Engineer: The target is a carrier domain-containing protein from Bacillus.

Target sequence: MTMDATPYDRFIKTIAFFSFINQNVTYINLLERSRGMNELTLTEVEEKIVQLVMNKLSLNEQPGRDDSLKALGLNSVQIVSFVISLEDTFHIAFEDEELHPDHFRTLDRLFTLVKNKLTKTL

Starting nanobody, numbered sequentially: QVKLQESGGGLVQPGGSLRLSCASSVPLFTLKAIGWYRQAPGKQRELVAGIINQKLILYADSVKGRFTISRDDAKNTVFLQMNSLTTEDTAVYYCNALLRRRGIDRKYWGQGTQVTVSS

Backbone model:
Amino acid sequence: MTMDATPYDRFIKTIAFFSFINQNVTYINLLERSRGMNELTLTEVEEKIVQLVMNKLSLNEQPGRDDSLKALGLNSVQIVSFVISLEDTFHIAFEDEELHPDHFRTLDRLFTLVKNKLTKTL
Amino acid sequence: QVKLQESGGGLVQPGGSLRLSCASSVPLFTLKAIGWYRQAPGKQRELVAGIINQKLILYADSVKGRFTISRDDAKNTVFLQMNSLTTEDTAVYYCNALLRRRGIDRKYWGQGTQVTVSS
């Protein structure tokens, strides 16, 4: 007959389990911070923009730099929420004059818009 | 008025290191952005590294992994640690800052500090 775990044994295993989970969550957060979640190069800005576009439009493959984003589903309503995502991601605030619809036609135009805003802020 | 004073430039051999400092006359948290530009002879001024809204650090591709921007809020000072220097890093390095006041953004520039990387 095998002995069932005592309440003490279950308590210790529960503590160890939560300690392991907490360490892994903390480790993941440290890795993201150490990988520069708040540090980017200009090339990495472009990569981040691609991630935001693919997420917004539910794309499985990266668009070409000159592909029409409107043809891929980026309509005027979605542009509004997309601008908010850009502002939150890069910690910037666009002026109304900077938000011409032409900036959102392609990845290349969008890269230019965001990189220009970042360098103007600096 | 924001006054920025750079220091720490000089002559260094290739592969060497320098640490630049930029002292601000105002608390760093009041700035929308603060960072470093450089200008080599005959070239346009270019971004090196900057801190935007105390949350985003941006580096030029050419300095990633070699240069590190940091700040000391108590001293109102921003630093640029430059490692693995090459002759292509030779330039005047300028600190700059952006302050928004009453809805108007204003940029301020330091006087610059010379960095020369030479054998």

Analyst: Every structure and binding change here is a computed prediction, not a laboratory measurement.

Engineer: Should leucine in place of the nanobody's Ile52, with proline in place of Lys107, go into affinity maturation?

Analyst: No; predicted binding falls sharply. In the parent sequence, Ile52 in CDR2 rests against target Thr121 and Leu122, while Lys107 in CDR3 hydrogen-bonds to the backbone of target Lys120 and Leu122. Proline cannot donate hydrogen bonds, but the mutant has no reliable pose to confirm a cause.

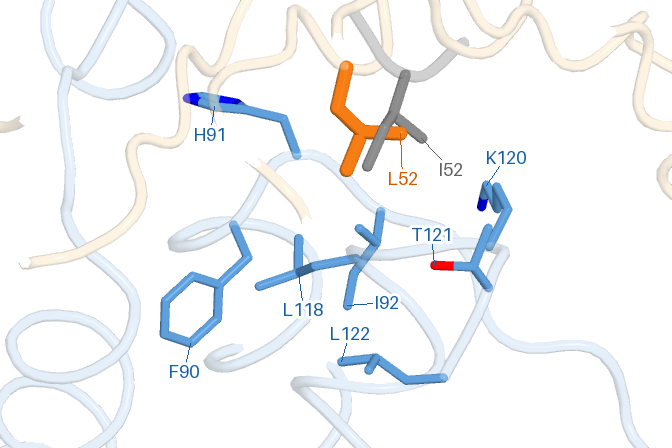
Leucine at 52 near target His91, Thr121 and Leu122, with the old side chain gray, the new one orange and target residues blue. Only one of the repeated predictions is pictured each time, with dashes for its possible hydrogen bonds; the discussion ignores those that don't recur across predictions.

Engineer: Is binding preserved with tyrosine in place of Ile52 and methionine in place of Leu58?

Analyst: No, it's predicted to be greatly reduced. Leu58, also in CDR2, normally lies against target Leu40, Thr41, Leu42 and Leu122. A bulky ring and a flexible chain may fit this largely hydrophobic surface poorly, though the mutant's placement is too uncertain to tell.

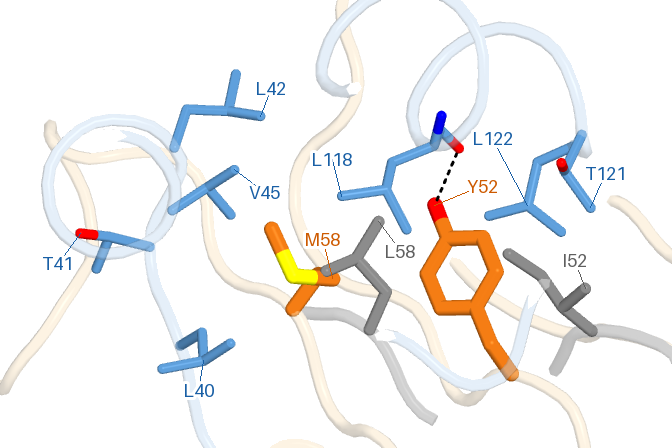
Tyrosine at 52 and methionine at 58, with target Leu40, Leu42 and Leu122.

Engineer: Do serine in place of Ala33 and asparagine in place of Gln54 strengthen the nanobody's hold?

Analyst: Yes, modelled binding strengthens. In CDR1, Ser33 keeps alanine's contacts with target Thr121 and Leu122 and adds a hydrogen bond to the Thr121 backbone, plausibly through its small hydroxyl. Asn54 grazes target Met37, where glutamine had no lasting contact. The nanobody's Asn96 loses its bond to target Leu122. Neither substitution can take sole credit, and both enter the parent sequence.

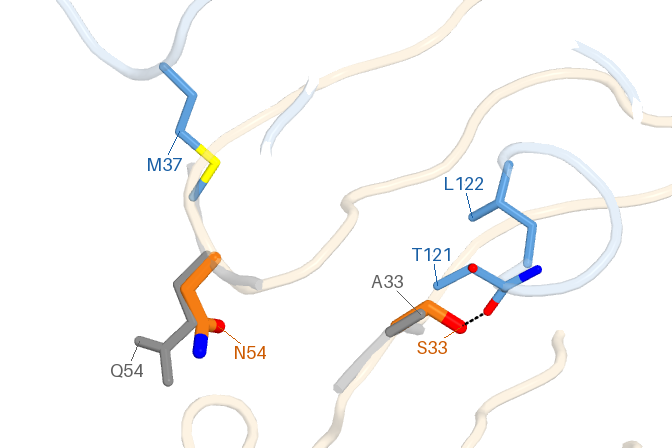
Serine at 33 and asparagine at 54, with target Met37, Thr121 and Leu122.

Engineer: Is threonine in place of Ser33, with phenylalanine in place of Tyr59, a gain-of-affinity change?

Analyst: No, it reduces predicted affinity. Thr33 keeps serine's contacts. Phe59 in CDR2, like tyrosine, touches target Glu39 and pairs backbone to backbone with target Leu40 and Leu42. A methyl is added and a hydroxyl removed, but the contacts don't explain the decline.

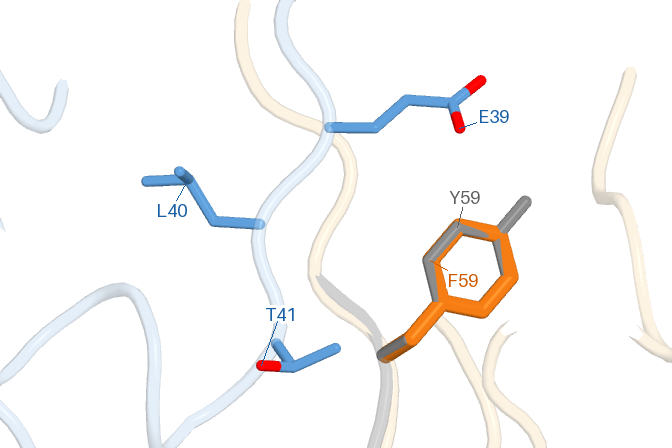
Phenylalanine at 59 beside target Glu39, Leu40 and Thr41.

Engineer: Is the interaction likely to be reinforced by valine in place of Ile52 and tyrosine in place of Leu56?

Analyst: No, it's predicted to be badly undermined. Ile52 now reaches target Leu118 as well as Thr121 and Leu122, and Leu56 in CDR2 sits against target Asn38, Leu40 and Phe90. Valine might leave a gap and tyrosine might crowd its neighbors, but no dependable pose emerges.

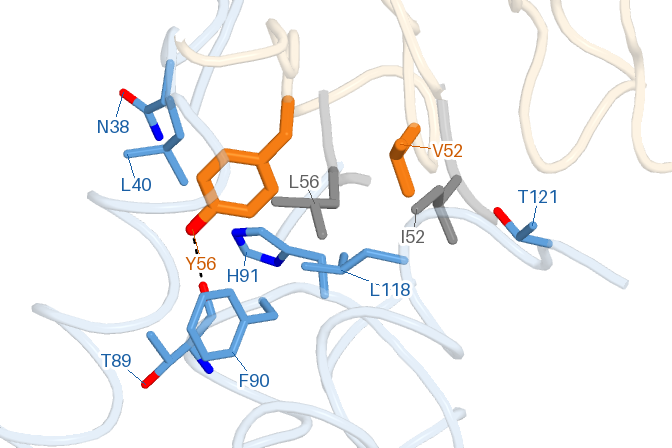
Valine at 52 and tyrosine at 56, with target Leu40, Phe90 and Leu118.

Engineer: I'm worried valine in place of Gly50 and tyrosine in place of Leu58 might wreck binding. Should I be?

Analyst: Yes, binding is predicted to worsen greatly. Gly50 in CDR2 just brushes target Leu122, which Leu58 also contacts. Both substitutions add bulk around that leucine, so crowding is plausible, although the resulting complex is too uncertain to show it.

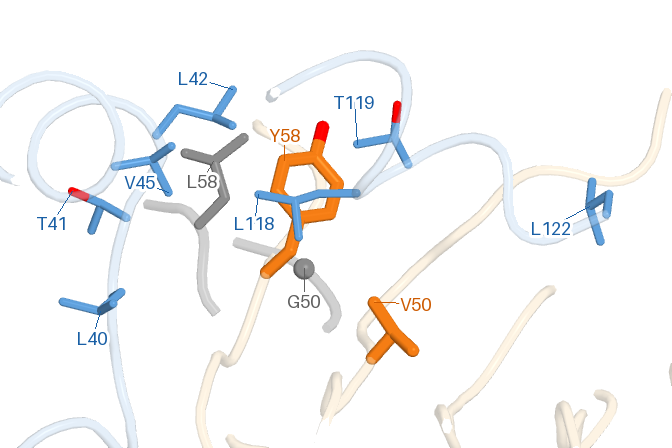
Valine at 50 and tyrosine at 58, with target Leu40, Leu42 and Leu122.

Engineer: Should isoleucine in place of Ser33 and alanine in place of Ile52 go forward?

Analyst: No; computed binding drops steeply, with no trustworthy pose. Isoleucine lacks the hydroxyl that could bond to target Thr121, and alanine removes most of the side chain covering target Leu118, Thr121 and Leu122. Moving hydrophobic bulk between these positions apparently doesn't compensate.

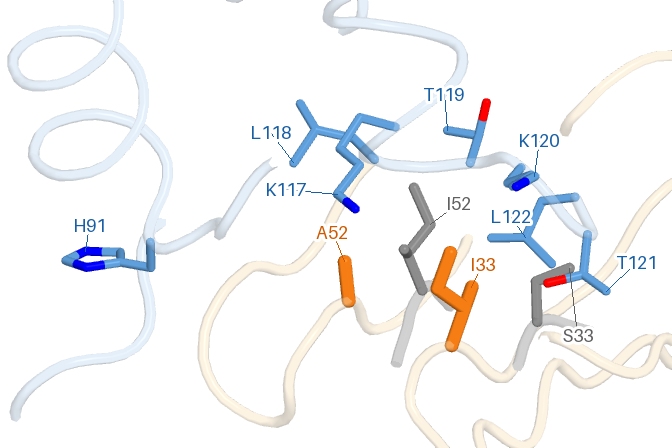
Isoleucine at 33 and alanine at 52, with target Leu118, Thr121 and Leu122.

Engineer: Does binding survive tyrosine in place of Lys55 and phenylalanine in place of Leu58?

Analyst: No, it's predicted to be much reduced. In the parent sequence, Lys55 in CDR2 leans on target His91 and makes a backbone hydrogen bond with target Asn38. Two rigid rings may fit worse than lysine and leucine, but the mutant can't be placed with confidence.

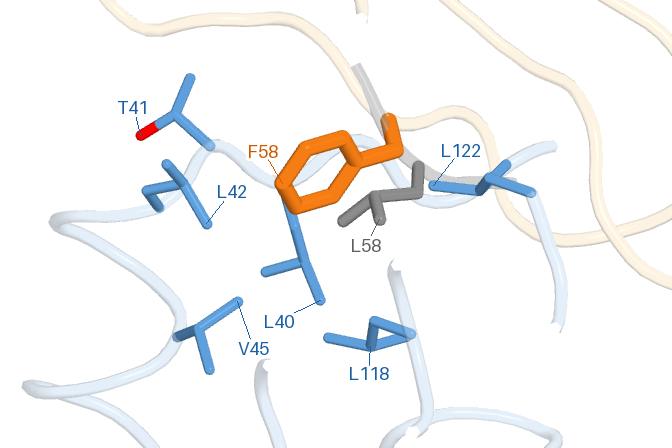
Phenylalanine at 58 near target Leu40, Leu42 and Leu122.

Engineer: Do leucine in place of Ile52 and phenylalanine in place of Leu56 tighten the hold?

Analyst: No, modelled binding gets much weaker. Leu52 keeps target Thr121 but trades Leu118 and Leu122 for His91. Phe56 retains leucine's partners and also reaches target His91, while the nanobody's Leu58 loses target Leu40. Leucine is isoleucine's size but branches differently, which may spoil the hydrophobic fit.

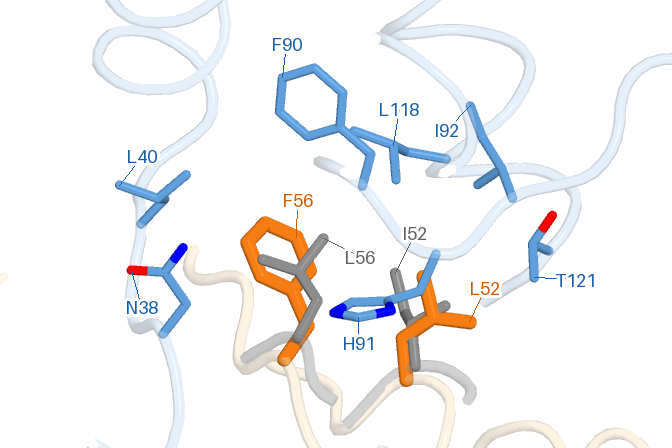
Leucine at 52 and phenylalanine at 56, with target Phe90, His91 and Leu118.

Engineer: Do serine in place of Thr30 and asparagine in place of Leu98 bring a gain in affinity?

Analyst: Yes, predicted affinity improves. Position 30 in CDR1 has no persistent target contact either way. In CDR3, Leu98 merely rested on target Thr121, whereas Asn98 hydrogen-bonds to its backbone. An amide may suit this exposed backbone better, though Ser30 could contribute indirectly. The nanobody's Leu58 loses target Leu122. Both substitutions join the parent sequence.

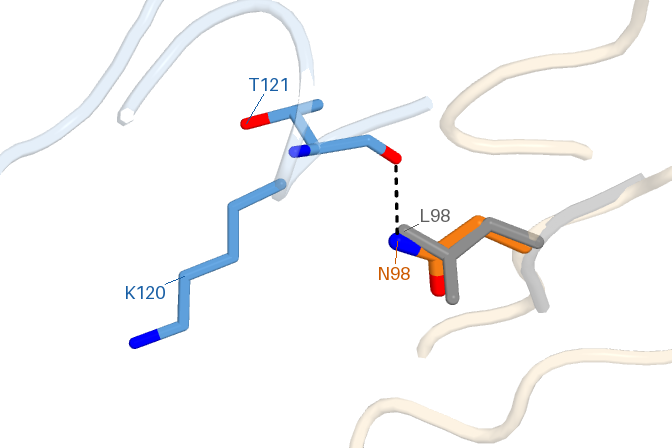
Asparagine at 98 beside target Lys120 and Thr121.

Engineer: Are isoleucine in place of Leu31 and methionine in place of Ile34 likely to reinforce the interaction?

Analyst: Yes, it's predicted to be reinforced. Neither original CDR1 residue holds the target, and of the replacements only Met34 skims target Leu122. Elsewhere, Ile52 gains contact with target Thr121 and Asn98 with target Leu122, while the nanobody's Lys32 and Tyr37 lose those partners, respectively. The benefit may come indirectly from how the loop settles. Both substitutions are carried forward.

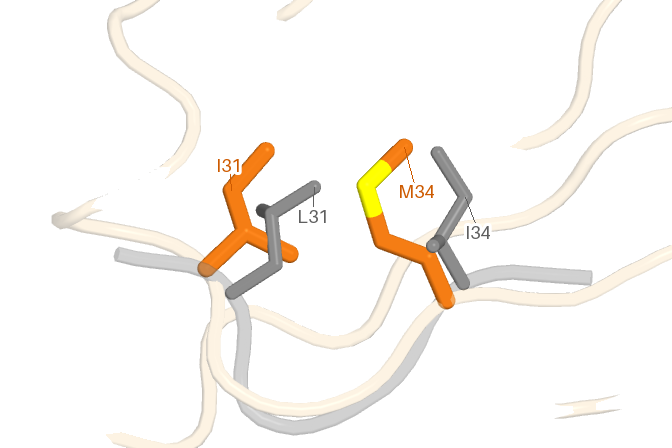
Isoleucine at 31 and methionine at 34, with no target residue close enough to draw.

Engineer: Should I worry about phenylalanine in place of Leu56 and leucine in place of Ile57?

Analyst: Yes, binding is predicted to worsen. Phe56 adds target Leu118 to its partners. Leu57 in CDR2 keeps the backbone bonds to target Asn38 and Leu40 but loses target Met37. Ile52 also lets go of target Thr121, and Asn98 of target Leu122, so the ring's extra reach may come at a cost elsewhere.

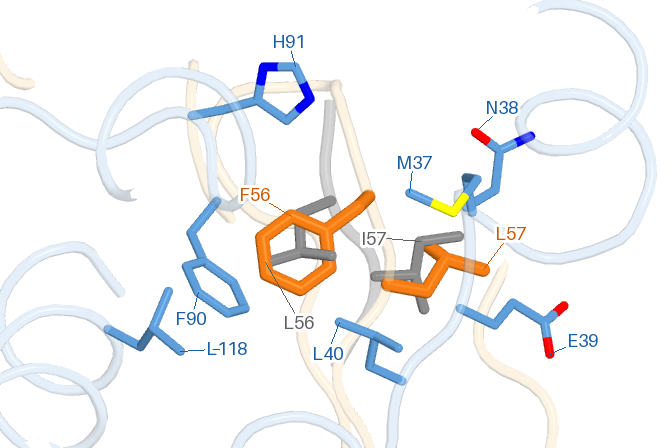
Phenylalanine at 56 and leucine at 57, with target Met37, Leu40 and Phe90.

Engineer: Do leucine in place of Ile51 and aspartate in place of Asn53 belong in affinity maturation?

Analyst: No; predicted binding suffers heavily. Both lie in CDR2, where position 51 only brushes target Leu122 either way. Asn53 hydrogen-bonds to the backbone of target His91, but Asp53 makes no lasting contact, perhaps because it lacks the amide's hydrogen donor. The salt bridge from the nanobody's Arg100 to target Glu95 also disappears.

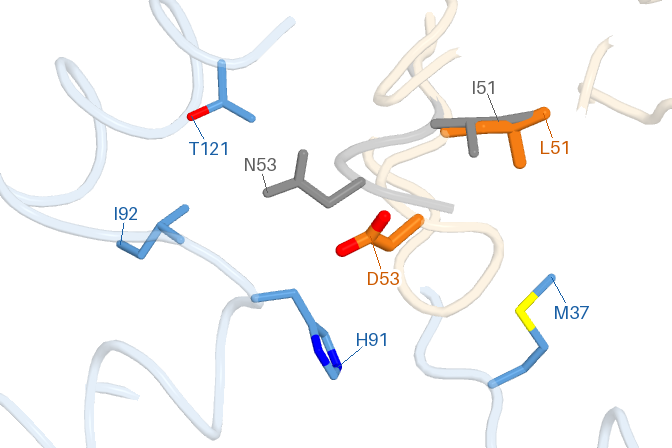
Leucine at 51 and aspartate at 53, with target His91 and Ile92.

Engineer: Is binding preserved with leucine in place of Lys55 and glutamine in place of Tyr59?

Analyst: No, computed binding is reduced. Leu55 still touches target His91. Gln59 keeps the backbone pairing and picks up target Thr41, which Leu58 loses. Those small shifts don't clearly explain the result, but backbone pairing alone seems insufficient to preserve binding.

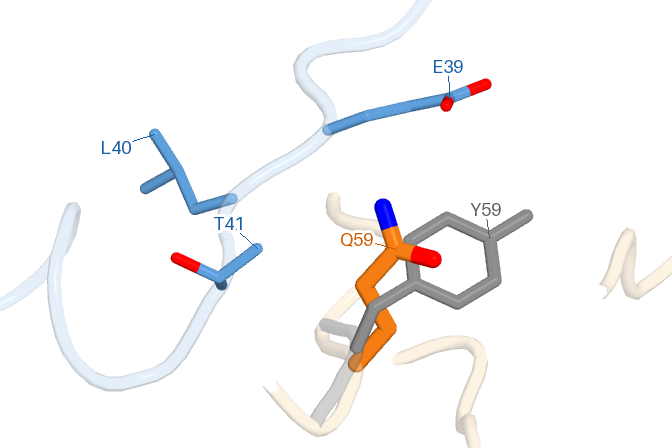
Glutamine at 59 beside target Glu39, Leu40 and Thr41.

Engineer: Do methionine in place of Ser33 and leucine in place of Asn53 strengthen the hold?

Analyst: No, modelled binding weakens severely. Met33 still touches target Leu122 and Leu53 rests on target His91, but these nonpolar side chains give up the hydrogen bonds to the target's Thr121 and His91 backbone. Ile52 loses all three of its partners, suggesting the larger replacements push it away.

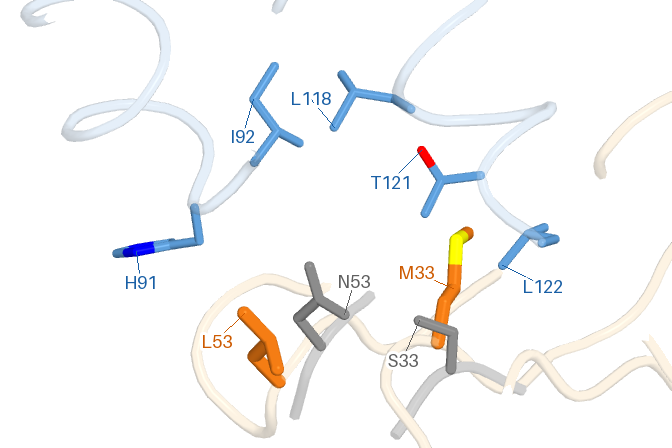
Methionine at 33 and leucine at 53, with target His91, Thr121 and Leu122.

Engineer: Is leucine in place of Ile57, with phenylalanine in place of Leu58, a gain-of-affinity change?

Analyst: No, it sharply reduces predicted affinity. Leu57 keeps isoleucine's contacts. Phe58 gains target Leu40 and Leu122 but loses Leu118, as does Ile52, and Tyr59 loses its backbone bond to target Leu42. The ring may pry the paired backbones apart. Leu57 appeared earlier in a milder decline, which casts suspicion on Phe58 without isolating it.

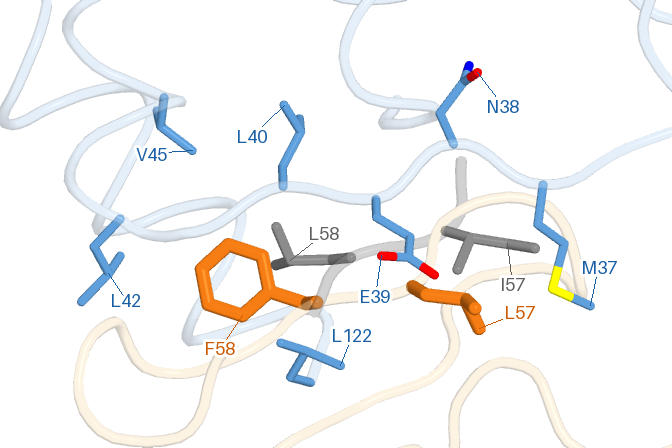
Leucine at 57 and phenylalanine at 58, with target Leu40, Leu42 and Leu122.

Engineer: Are tryptophan in place of Asn96 and aspartate in place of Lys107 likely to reinforce the interaction?

Analyst: No, it's predicted to be seriously undermined. Asn96 in CDR3 only grazed target Leu122, while Trp96 presses against target Lys120. Asp107 loses lysine's hydrogen bonds to the backbone of target Thr119, Lys120 and Leu122, plausibly because a carboxylate cannot donate to carbonyls. The pose shifts, and Ser33 and framework Leu47 come off target Leu122.

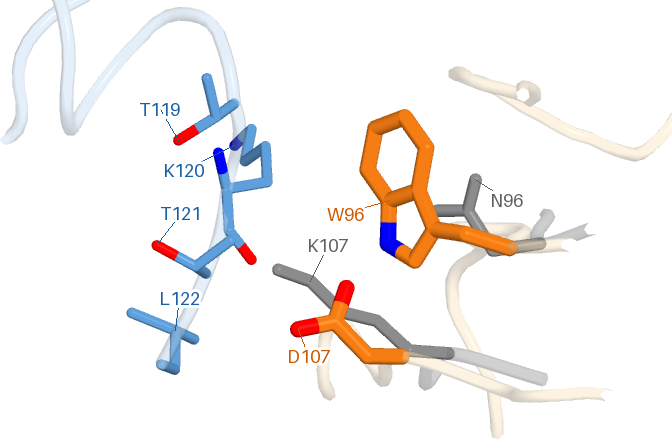
Tryptophan at 96 and aspartate at 107, with target Thr119, Lys120 and Leu122.

Engineer: Should I worry about leucine in place of Ile52 and tyrosine in place of Arg100?

Analyst: Yes, binding is predicted to worsen greatly. Leu52 again misses target Leu118. Tyr100 in CDR3 has no stable contact, so arginine's salt bridge to target Glu95 is gone. Removing its positive charge from near target Lys117 apparently doesn't offset the losses.

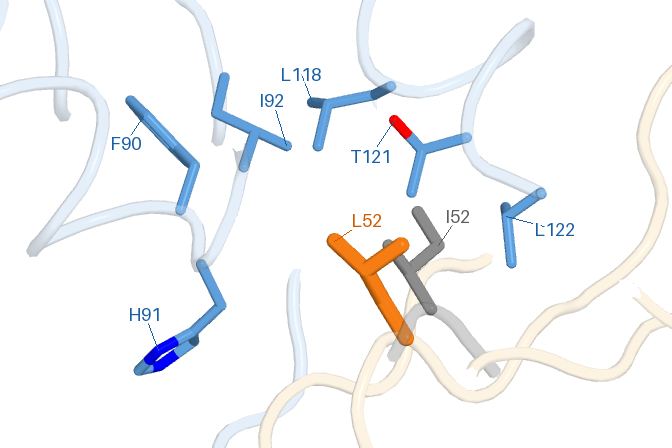
Leucine at 52 near target Leu118, Thr121 and Leu122.

Engineer: Which design comes out best?

Analyst: The one carrying Ser30, Ile31, Ser33, Met34, Asn54 and Asn98. Its modelled interface is confident, and its predicted binding is far better than the starting nanobody's.

Final sequence: QVKLQESGGGLVQPGGSLRLSCASSVPLFSIKSMGWYRQAPGKQRELVAGIINNKLILYADSVKGRFTISRDDAKNTVFLQMNSLTTEDTAVYYCNANLRRRGIDRKYWGQGTQVTVSS

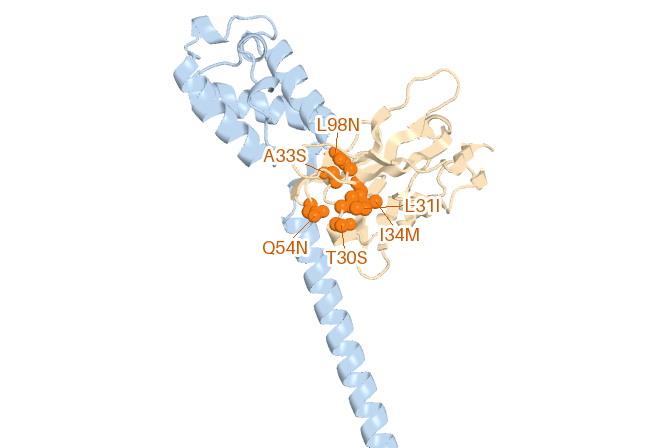
The whole final complex, with the target pale blue, the nanobody pale orange and side chains that differ from the start as orange spheres.

Engineer: What does this target want from a binder?

Analyst: The predictions favor a CDR2 whose backbone pairs, through Ile57 and Tyr59, with target Asn38, Leu40 and Leu42. Branched aliphatic side chains supply the packing: Ile52 and Leu58 at target Leu118, Leu56 at target Phe90, and Leu47 and Ile52 at target Leu122.

They also favor hydrogen donors facing exposed backbone: Ser33, Asn98 and Lys107 at the target's C-terminal end, and Asn53 at target His91. Arg100 and framework Lys64 form salt bridges with target Glu95 and Glu44, while framework Asp61 hydrogen-bonds to target Thr41 and Thr43.

Since substitutions came in pairs, individual blame remains an inference. Still, the predictions argue against replacing Ile52 or Leu58, even conservatively, putting rings at 56, enlarging Ser33, or removing the donors at 53 and 107.